A phenylalanine on a helix of MraZ, a transcriptional regulator from Sedimentisphaera, sits at the heart of this binding site. Three hydrophobic heavy-chain residues of the starting antibody Fv gather around its ring, while glutamates and lysines along the same helix pair with opposite charges on the antibody. Every structure and outcome below comes from a computational model, so each is plausible but has not been measured.

Target sequence: MAFLSGEYDHKIDPESNRVSLKVELKKMLSDTGFTGTYYLTLGERGVLCLYPEKVYEHFVFKGAPKTEGGEVKDDQIVAYERMNFGFATRCEFDKQGRLLIPQRIRRRAVLGTDIVIVGVNDHLEIWDPDRWEAYAEQMLPVHNQQHGGARKAAFEEALSRNL

Starting antibody: VH: EVQLVESGGGLVQPGGSLKLSCAASGFTSTIYLMHWVRQASGKGLEWVGRITFNPPDYATAYAASMRGRLTISRDDSKNTAFLQMNSLKSDDTAMYYCVIQARDINEQWGQGTLVTVSS VL: DIVMTQSPLSLSVTPGEPASISCRSSQSVLFAEGLTFLEWYLQKPGQSPQPLIYLASKRYSGVPDRFSGSGSGTDFTLKIIRVEAEDAGTYYCMQDLEKPYTFGQGTRLEIK

The predicted pose of the binder on its target:
């Protein structure tokens, strides 16, 4: 069993709102066992995410965080729930390996027809290519400066600042 | 605090039907997964099926041995899930547990309701 | 279906001594780094099952730290470092990677 990785340039068909997976991505999904049912949702900072069903269920339902002792404002709670549940669409790749990205969620993710699909261990992310390139340019200097044992921690921190 | 109460079990003849209920209290969210798990007397645990939280379609999944004979449904206005069982067989005799997975709580199991299929 | 096989099926332990229960899956239940879909449950006599461990090694809230889960791939272990009287019951491992979700046959732990 392996984890999802790599960058894969794709195009969304503007007529159907579907993306046909390229051979290398199909092979990676097949080799890692990332097949079946997914949830398509907006992640942090509006990045469109494709979670395998089990990852989504873990993210949402297991390992409950403690409620803070003070009251949480209603607007913050509602916004969080809309981001995680209101935009989530349960989906599967069709028999031809195509994924439907509904117009509503595509608009909210600000995606054109050119996209980059990125493997991130336990899920896929779908980016606008210019946003992805800008993110990668910011991350490269941080990554190189944090060589060795601190490399992972620095990468994760920079990711949270940009997303 | 969070409580799950199963009901609807009982004695039924082979070929009969029962509808089990699982009423949840102590939380108000409709955002939870619900599973049914059964246990025959002196035996291990068997997953029966599950329903998701996403209206209006509420996706379901069932163990292969149960497909076609069971329907899991939910009524979010009553915070209650149901297991409709049809064409019951003697080997369906078991304790039936509801299991809820929700945000901010540990997984919860009800006390179970006994289904006995006997002539 | 993924078959879960536990050993031993029965175990008798003196209070204060360690206990170890093995679980083997017929195929890997590793999904991704940090995501091994292996659960452990305890069913005390006359009670419904209660969750102990998720993701092979993470304790549910309120589970004593004398319980620990370990393993990866297909081989998993639940350990209790100092068994107490209330630990008596039947322990089940379960995989929730692929439907149908499946349980091991159970390990009965008795306290002497």
């Amino acid at each position: 069993m392996a984890f999802l990785s790599g960058e894969y340039d794709h195009k969304i068909d503007p007529e159907s709102n579907r993306v046909s997976l390229k051979v290398e991505l199909k092979k990676m999904l097949s080799d890692t066992g990332f097949t079946g049912t997914y949830y398509l949702t907006l992640g942090e900072r509006g990045v469109l995410c494709l979670y395998p069903e089990k990852v989504y269920e873990h993210f949402v339902f297991k390992g409950a965080p403690k409620t803070e002792g003070g009251e949480v404002k209603d607007d913050q709670i509602v916004a969080y729930e809309r981001m995680n549940f209101g935009f989530a669409t349960r989906c599967e790749f069709d028999k031809q390996g195509r994924l439907l990205i509904p117009q509503r969620i595509r608009r909210r993710a600000v995606l054109g027809t050119d996209i980059v699909i990125v493997g991130v261990n336990d899920h896929l992310e779908i980016w606008d290519p210019d946003r992805w390139e800008a993110y990668a340019e910011q991350m490269l200097p941080v990554h190189n400066q944090q060589h060795g044992g601190a490399r992972k921690a620095a990468f994760e921190e920079a990711l949270s600042r940009n997303l | 605090e969070v409580q799950l109460v199963e009901s609807g079990g009982g004695l039924v003849q082979p070929g009969g039907s029962l509808k089990l209920s699982c009423a949840a209290s102590g939380f108000t969210s409709t955002i939870y997964l619900m599973h049914w798990v059964r246990q025959a007397s002196g035996k291990g645990l068997e997953w029966v099926g599950r329903i998701t939280f996403n209206p209006p379609d509420y996706a379901t999944a069932y163990a292969a041995s149960m497909r076609g004979r069971l329907t899991i449904s939910r009524d979010d206005s009553k915070n209650t899930a149901f297991l409709q069982m049809n064409s019951l067989k003697s080997d369906d005799t078991a304790m039936y547990y509801c299991v809820i997975q929700a945000r901010d709580i540990n997984e919860q199991w009800g006390q179970g309701t006994l289904v006995t299929v006997s002539s | 279906d993924i078959v879960m096989t536990q050993s031993p099926l029965s175990l008798s332990v003196t209070p204060g001594e360690p206990a170890s229960i093995s679980c083997r899956s017929s195929q890997s239940v590793l999904f991704a780094e940090g995501l091994t879909f292996l659960e452990w449950y305890l069913q005390k006599p006359g009670q419904s099952p209660q969750p102990l461990i998720y993701l092979a090694s993470k304790r549910y809230s309120g589970v004593p730290d004398r319980f620990s889960g370990s393993g990866s791939g297909t081989d998993f272990t639940l350990k209790i470092i100092r068994v107490e009287a209330e630990d008596a019951g039947t322990y089940y491992c379960m995989q929730d990677l692929e439907k149908p979700y499946t349980f091991g046959q159970g390990t009965r732990l008795e306290i002497k």

Residues are numbered sequentially along each chain, not by an antibody scheme, and the central phenylalanine is target F61. Each design is built on the current lead and compared with it, beginning with the starting antibody.

The first design combines heavy-chain L33→V with light-chain F37→S and scores below the current lead. The leucine, in CDR-H1, rests against target E57 and F61, and the phenylalanine, in CDR-L1, lies against target K54. The mutant cannot be placed reliably on the target, but both replacements are shorter and probably leave these surfaces less well covered.

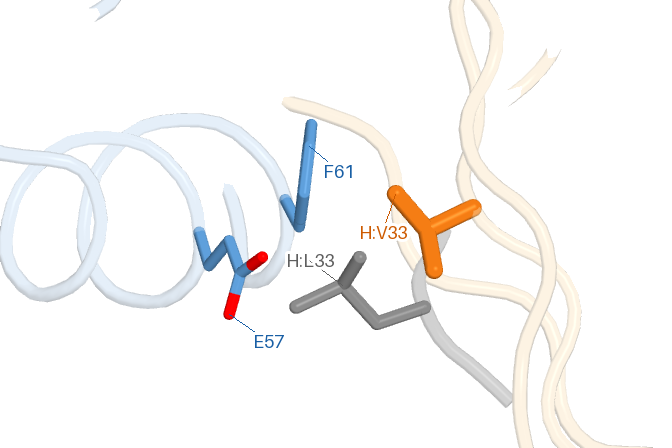
Heavy-chain L33→V beside target E57 and F61, with the old side chain in gray, the new one in orange and target residues in blue. Throughout, dashed lines are the polar contacts of just the one model drawn; the text goes by what most predictions agree on, which may be fewer bonds.

Heavy-chain Y32→Q and A102→Y, together with light-chain L30→V, are predicted to diminish binding. Both original heavy-chain residues graze target F61, while the leucine contacts target M1. No dependable pose emerges. A tyrosine may crowd the space that held an alanine, though the other two mutations could equally be responsible.

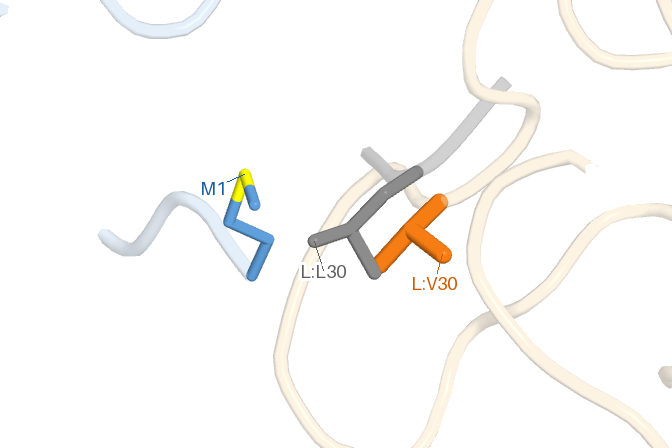
Light-chain L30→V near target M1.

A design carrying heavy-chain I105→E with light-chain D96→R and L97→V is predicted to be severely damaging. In the lead, light-chain D96 of CDR-L3 forms salt bridges with target K54 and K62, whereas the other two positions make little or no contact. The mutant's placement is uncertain, but charge reversal is the likely culprit, since an arginine would face two lysines.

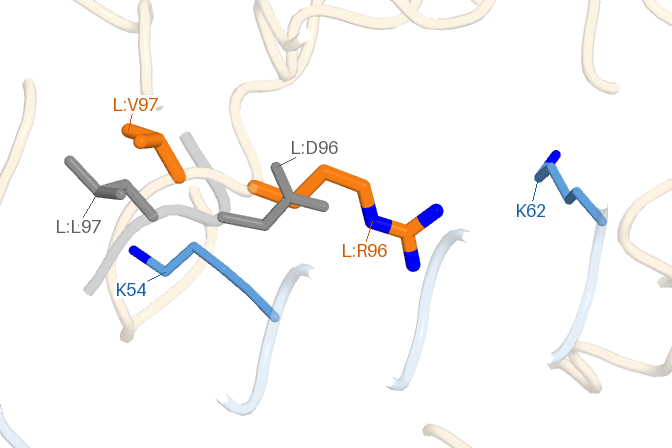
Light-chain D96→R and L97→V with target K54 and K62.

Heavy-chain E107→T with light-chain A32→G and Y54→R is predicted to be tolerated, scoring about level with the current lead. The threonine finds no lasting partner, the glycine gives up the alanine's contact with target D122, and the framework arginine sits near the like charge of target K62. The contacts do not explain why this costs so little. With no gain, the starting antibody remains the lead.

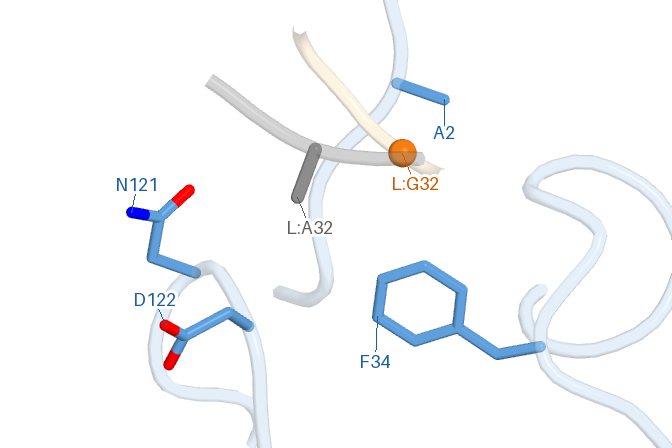
Light-chain A32→G among target A2, F34, N121 and D122.

Two CDR-H3 mutations, heavy-chain Q101→E and D104→Y, are predicted to boost binding. The old aspartate only brushes target A64 and P65. The tyrosine spreads across target loop residues A64, T67, G70 and V72, pairs its backbone with that of target T67, and hydrogen bonds to target E81 and the backbone of target N162. A broad ring with a polar tip seems well suited to this mixed surface.

The new glutamate, meanwhile, forms a salt bridge with target K62, and heavy-chain R103 gains contacts with target V60 and F85. Either mutation may contribute, and both pass into the new lead.

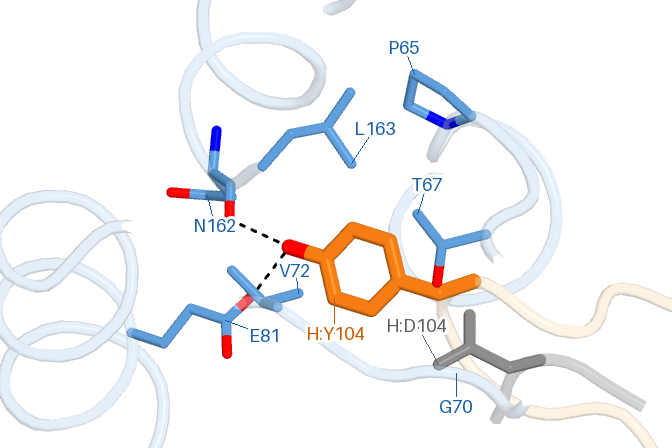
Heavy-chain D104→Y with target P65, T67, G70, V72, E81, N162 and L163.

Pairing heavy-chain N54→V with N106→Y gives a design that scores far below the current lead. Heavy-chain N54, in CDR-H2, hydrogen bonds to target Y39 and leans on target R90, while heavy-chain N106 bonds to the backbone of target A64. Valine has no polar group to offer, and tyrosine may be too bulky beside the loop, but without a trustworthy pose the cause stays open.

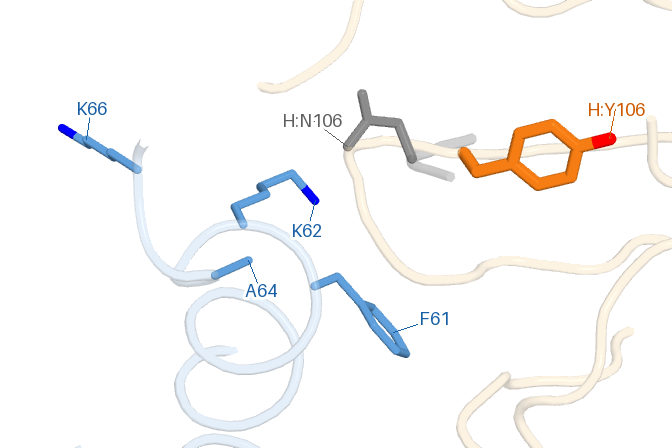
Heavy-chain N106→Y near target F61, K62, A64 and K66.

Heavy-chain N106→D with light-chain E33→T is predicted to be advantageous. In CDR-L1, the threonine trades a backbone hydrogen bond to target N121 for contact with target F34, and neighboring light-chain A32 now pairs its backbone with that of target A2. A small, uncharged residue plausibly suits this aromatic patch better than glutamate.

The aspartate loses the bond to target A64 and only skims target K66, and heavy-chain E101 loses its salt bridge. The visible gains thus lie in the light chain, although neither mutation is tested alone. Both are carried forward.

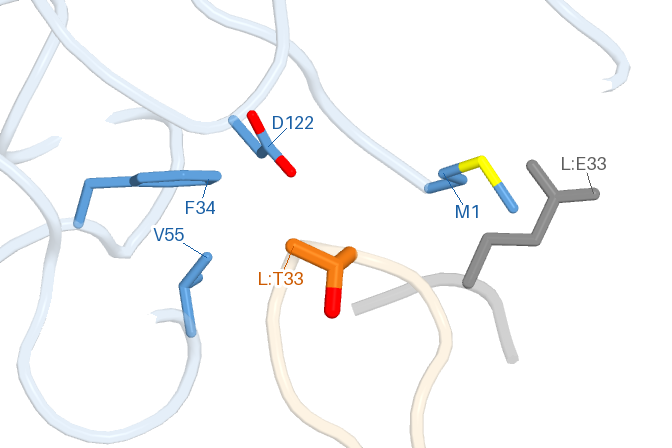
Light-chain E33→T with target M1, F34, V55 and D122, the old binder superimposed on the new pose.

Heavy-chain G26→V and R50→D are predicted to diminish binding sharply. The glycine hardly reaches target G69, but the CDR-H2 arginine bridges target E53 and E57. Although the model settles on no clear arrangement, an aspartate here would presumably turn attraction to those glutamates into repulsion.

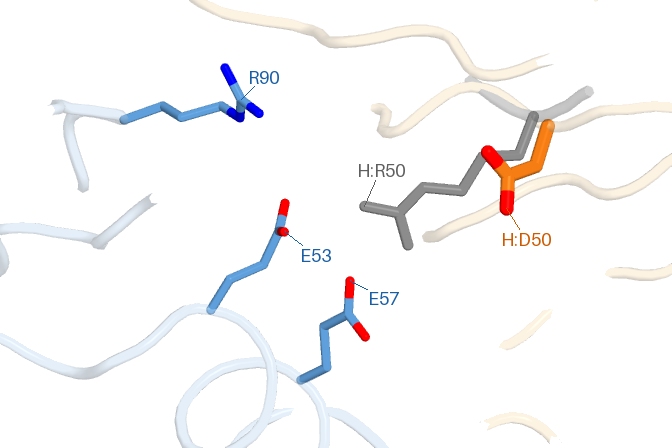
Heavy-chain R50→D with target E53, E57 and R90.

With heavy-chain F27→S and R103→S, the design falls far below the current lead. The phenylalanine is peripheral, just touching target G69. The arginine hydrogen bonds to the backbone of target F59 and V60, lies against target V60, A64 and F85, and forms a salt bridge with target E81. Serine probably cannot replace that reach and charge, though the mutant has no reliable pose to confirm it.

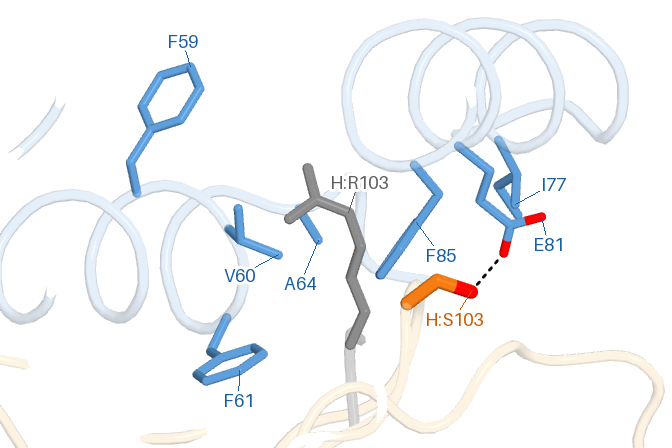
Heavy-chain R103→S among target F59, V60, F61, A64, I77, E81 and F85.

Heavy-chain Y104→N with light-chain L97→A is predicted to be damaging. The asparagine only grazes the target loop, giving up the tyrosine's contacts with target T67, G70, V72 and E81. The alanine, like the leucine before it, scarcely meets target K54, so the missing ring is the likelier cause. Salt bridges gained with target K54 and K66 apparently do not compensate.

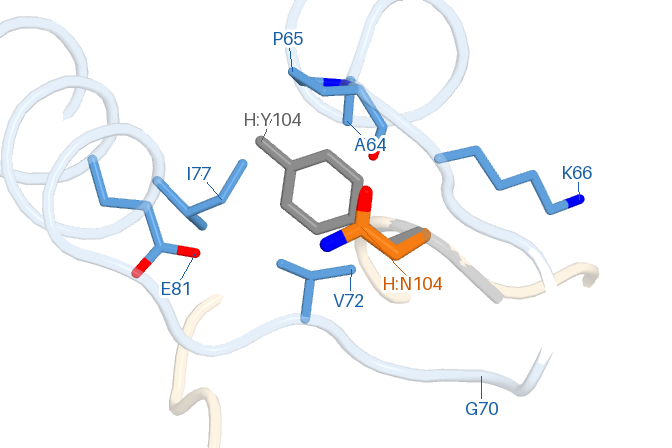
Heavy-chain Y104→N with target A64, P65, K66, G70, V72, I77 and E81.

Combining heavy-chain Y104→I and I105→Q with light-chain G34→I is predicted to diminish binding greatly. Of the tyrosine's partners, its replacement keeps only target V72, and heavy-chain R103 loses its bridge to target E81. The glutamine exchanges contact with target G70 for a backbone hydrogen bond to target K66, and the light-chain isoleucine reaches target D122. Hydrophobicity alone seems a poor substitute for the tyrosine's shape and hydroxyl.

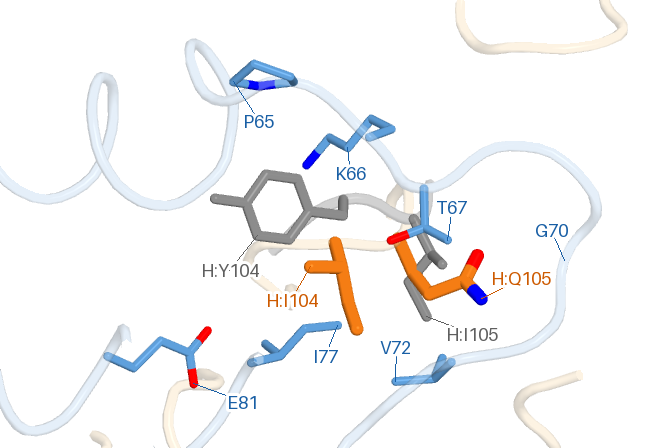
Heavy-chain Y104→I and I105→Q with target P65, K66, T67, G70, V72, I77 and E81.

The design with heavy-chain L33→M, T52→S and N54→I scores above the current lead. The longer, flexible methionine touches both target E57 and F61, where the lead's leucine reaches only the latter. The serine lets go of target R90. The asparagine has only glancing contacts in this lead, whereas isoleucine settles against target Y39 and A88, and adjacent heavy-chain F53 gains target V60. Fuller hydrophobic packing is a reasonable explanation, and all three mutations are kept.

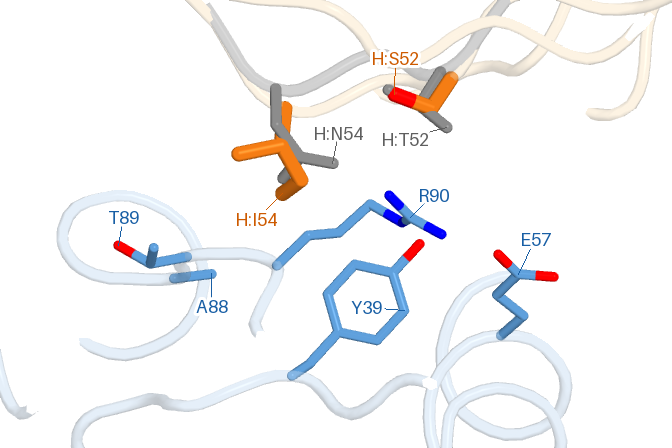
Heavy-chain N54→I and T52→S with target Y39, E57, A88, T89 and R90.

Heavy-chain I31→K and Y104→S are predicted to be strongly damaging. The lysine still lies against target F85, as the isoleucine does, but the serine barely reaches target K66 and G70. Heavy-chain R103 again loses its bridge to target E81, suggesting that the tyrosine also helps position its neighbor. The lysine's charge may add a cost of its own.

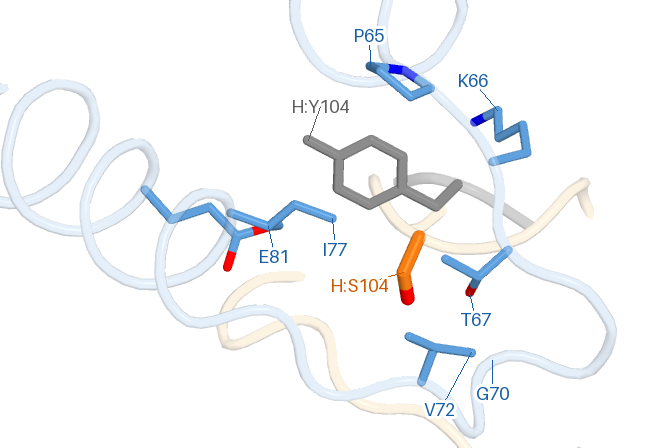
Heavy-chain Y104→S with target P65, K66, T67, G70, V72, I77 and E81.

Heavy-chain R103→S, this time with light-chain D96→G, scores far below the current lead. The serine touches target F61 and F85 but lacks the arginine's hydrogen bonds and salt bridge, and heavy-chain Y104 loses part of its hold on the loop. The glycine retains a backbone hydrogen bond to target K54, which needs no side chain, yet forfeits the bridge to target K62. Both losses may matter.

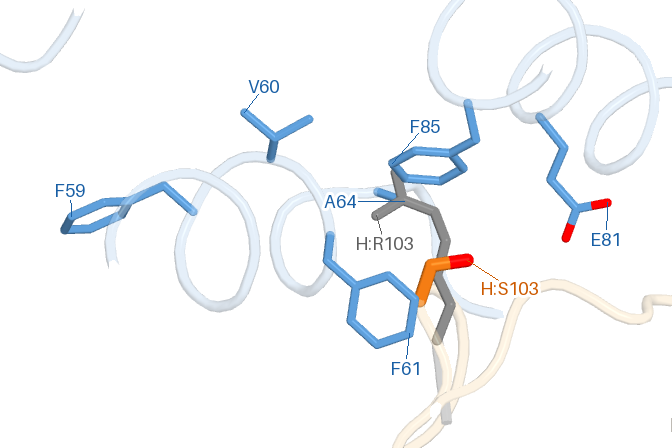
Heavy-chain R103→S with target F59, V60, F61, A64, E81 and F85.

The best design overall carries heavy-chain L33→M, T52→S, N54→I, Q101→E, D104→Y and N106→D, plus light-chain E33→T. It scores far above the starting antibody, and its interface is predicted with moderate confidence.

Final sequence: VH: EVQLVESGGGLVQPGGSLKLSCAASGFTSTIYMMHWVRQASGKGLEWVGRISFIPPDYATAYAASMRGRLTISRDDSKNTAFLQMNSLKSDDTAMYYCVIEARYIDEQWGQGTLVTVSS VL: DIVMTQSPLSLSVTPGEPASISCRSSQSVLFATGLTFLEWYLQKPGQSPQPLIYLASKRYSGVPDRFSGSGSGTDFTLKIIRVEAEDAGTYYCMQDLEKPYTFGQGTRLEIK

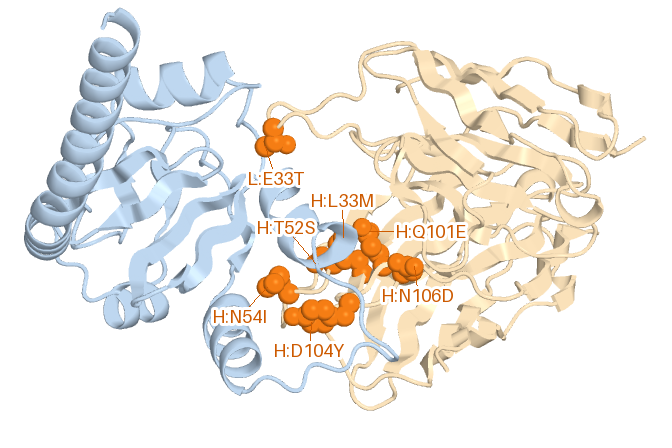
The final complex, with the target in pale blue, the binder in pale orange and side chains that differ from the start as orange spheres.

Against this target, the predictions favor a CDR-H3 with arginine at heavy-chain 103, to reach target E81 and the helix backbone, and tyrosine at heavy-chain 104, to cover the loop from target A64 to V72. Around target F61, Y39 and F85, they favor sizeable hydrophobic side chains, as in heavy-chain I31, M33, F53 and I54. Near target F34, light-chain F31 and a small, neutral residue at light-chain 33 appear suitable.

They also favor complementary charges along the helix: heavy-chain R50 facing target E53 and E57, and light-chain D96 facing target K54 and K62. The changes to avoid are reversing those charges and shrinking heavy-chain R103 or Y104. Because every design changes several residues at once, the firmest lessons are the recurring ones, and each design that replaces either of those two CDR-H3 residues is predicted to bind less well.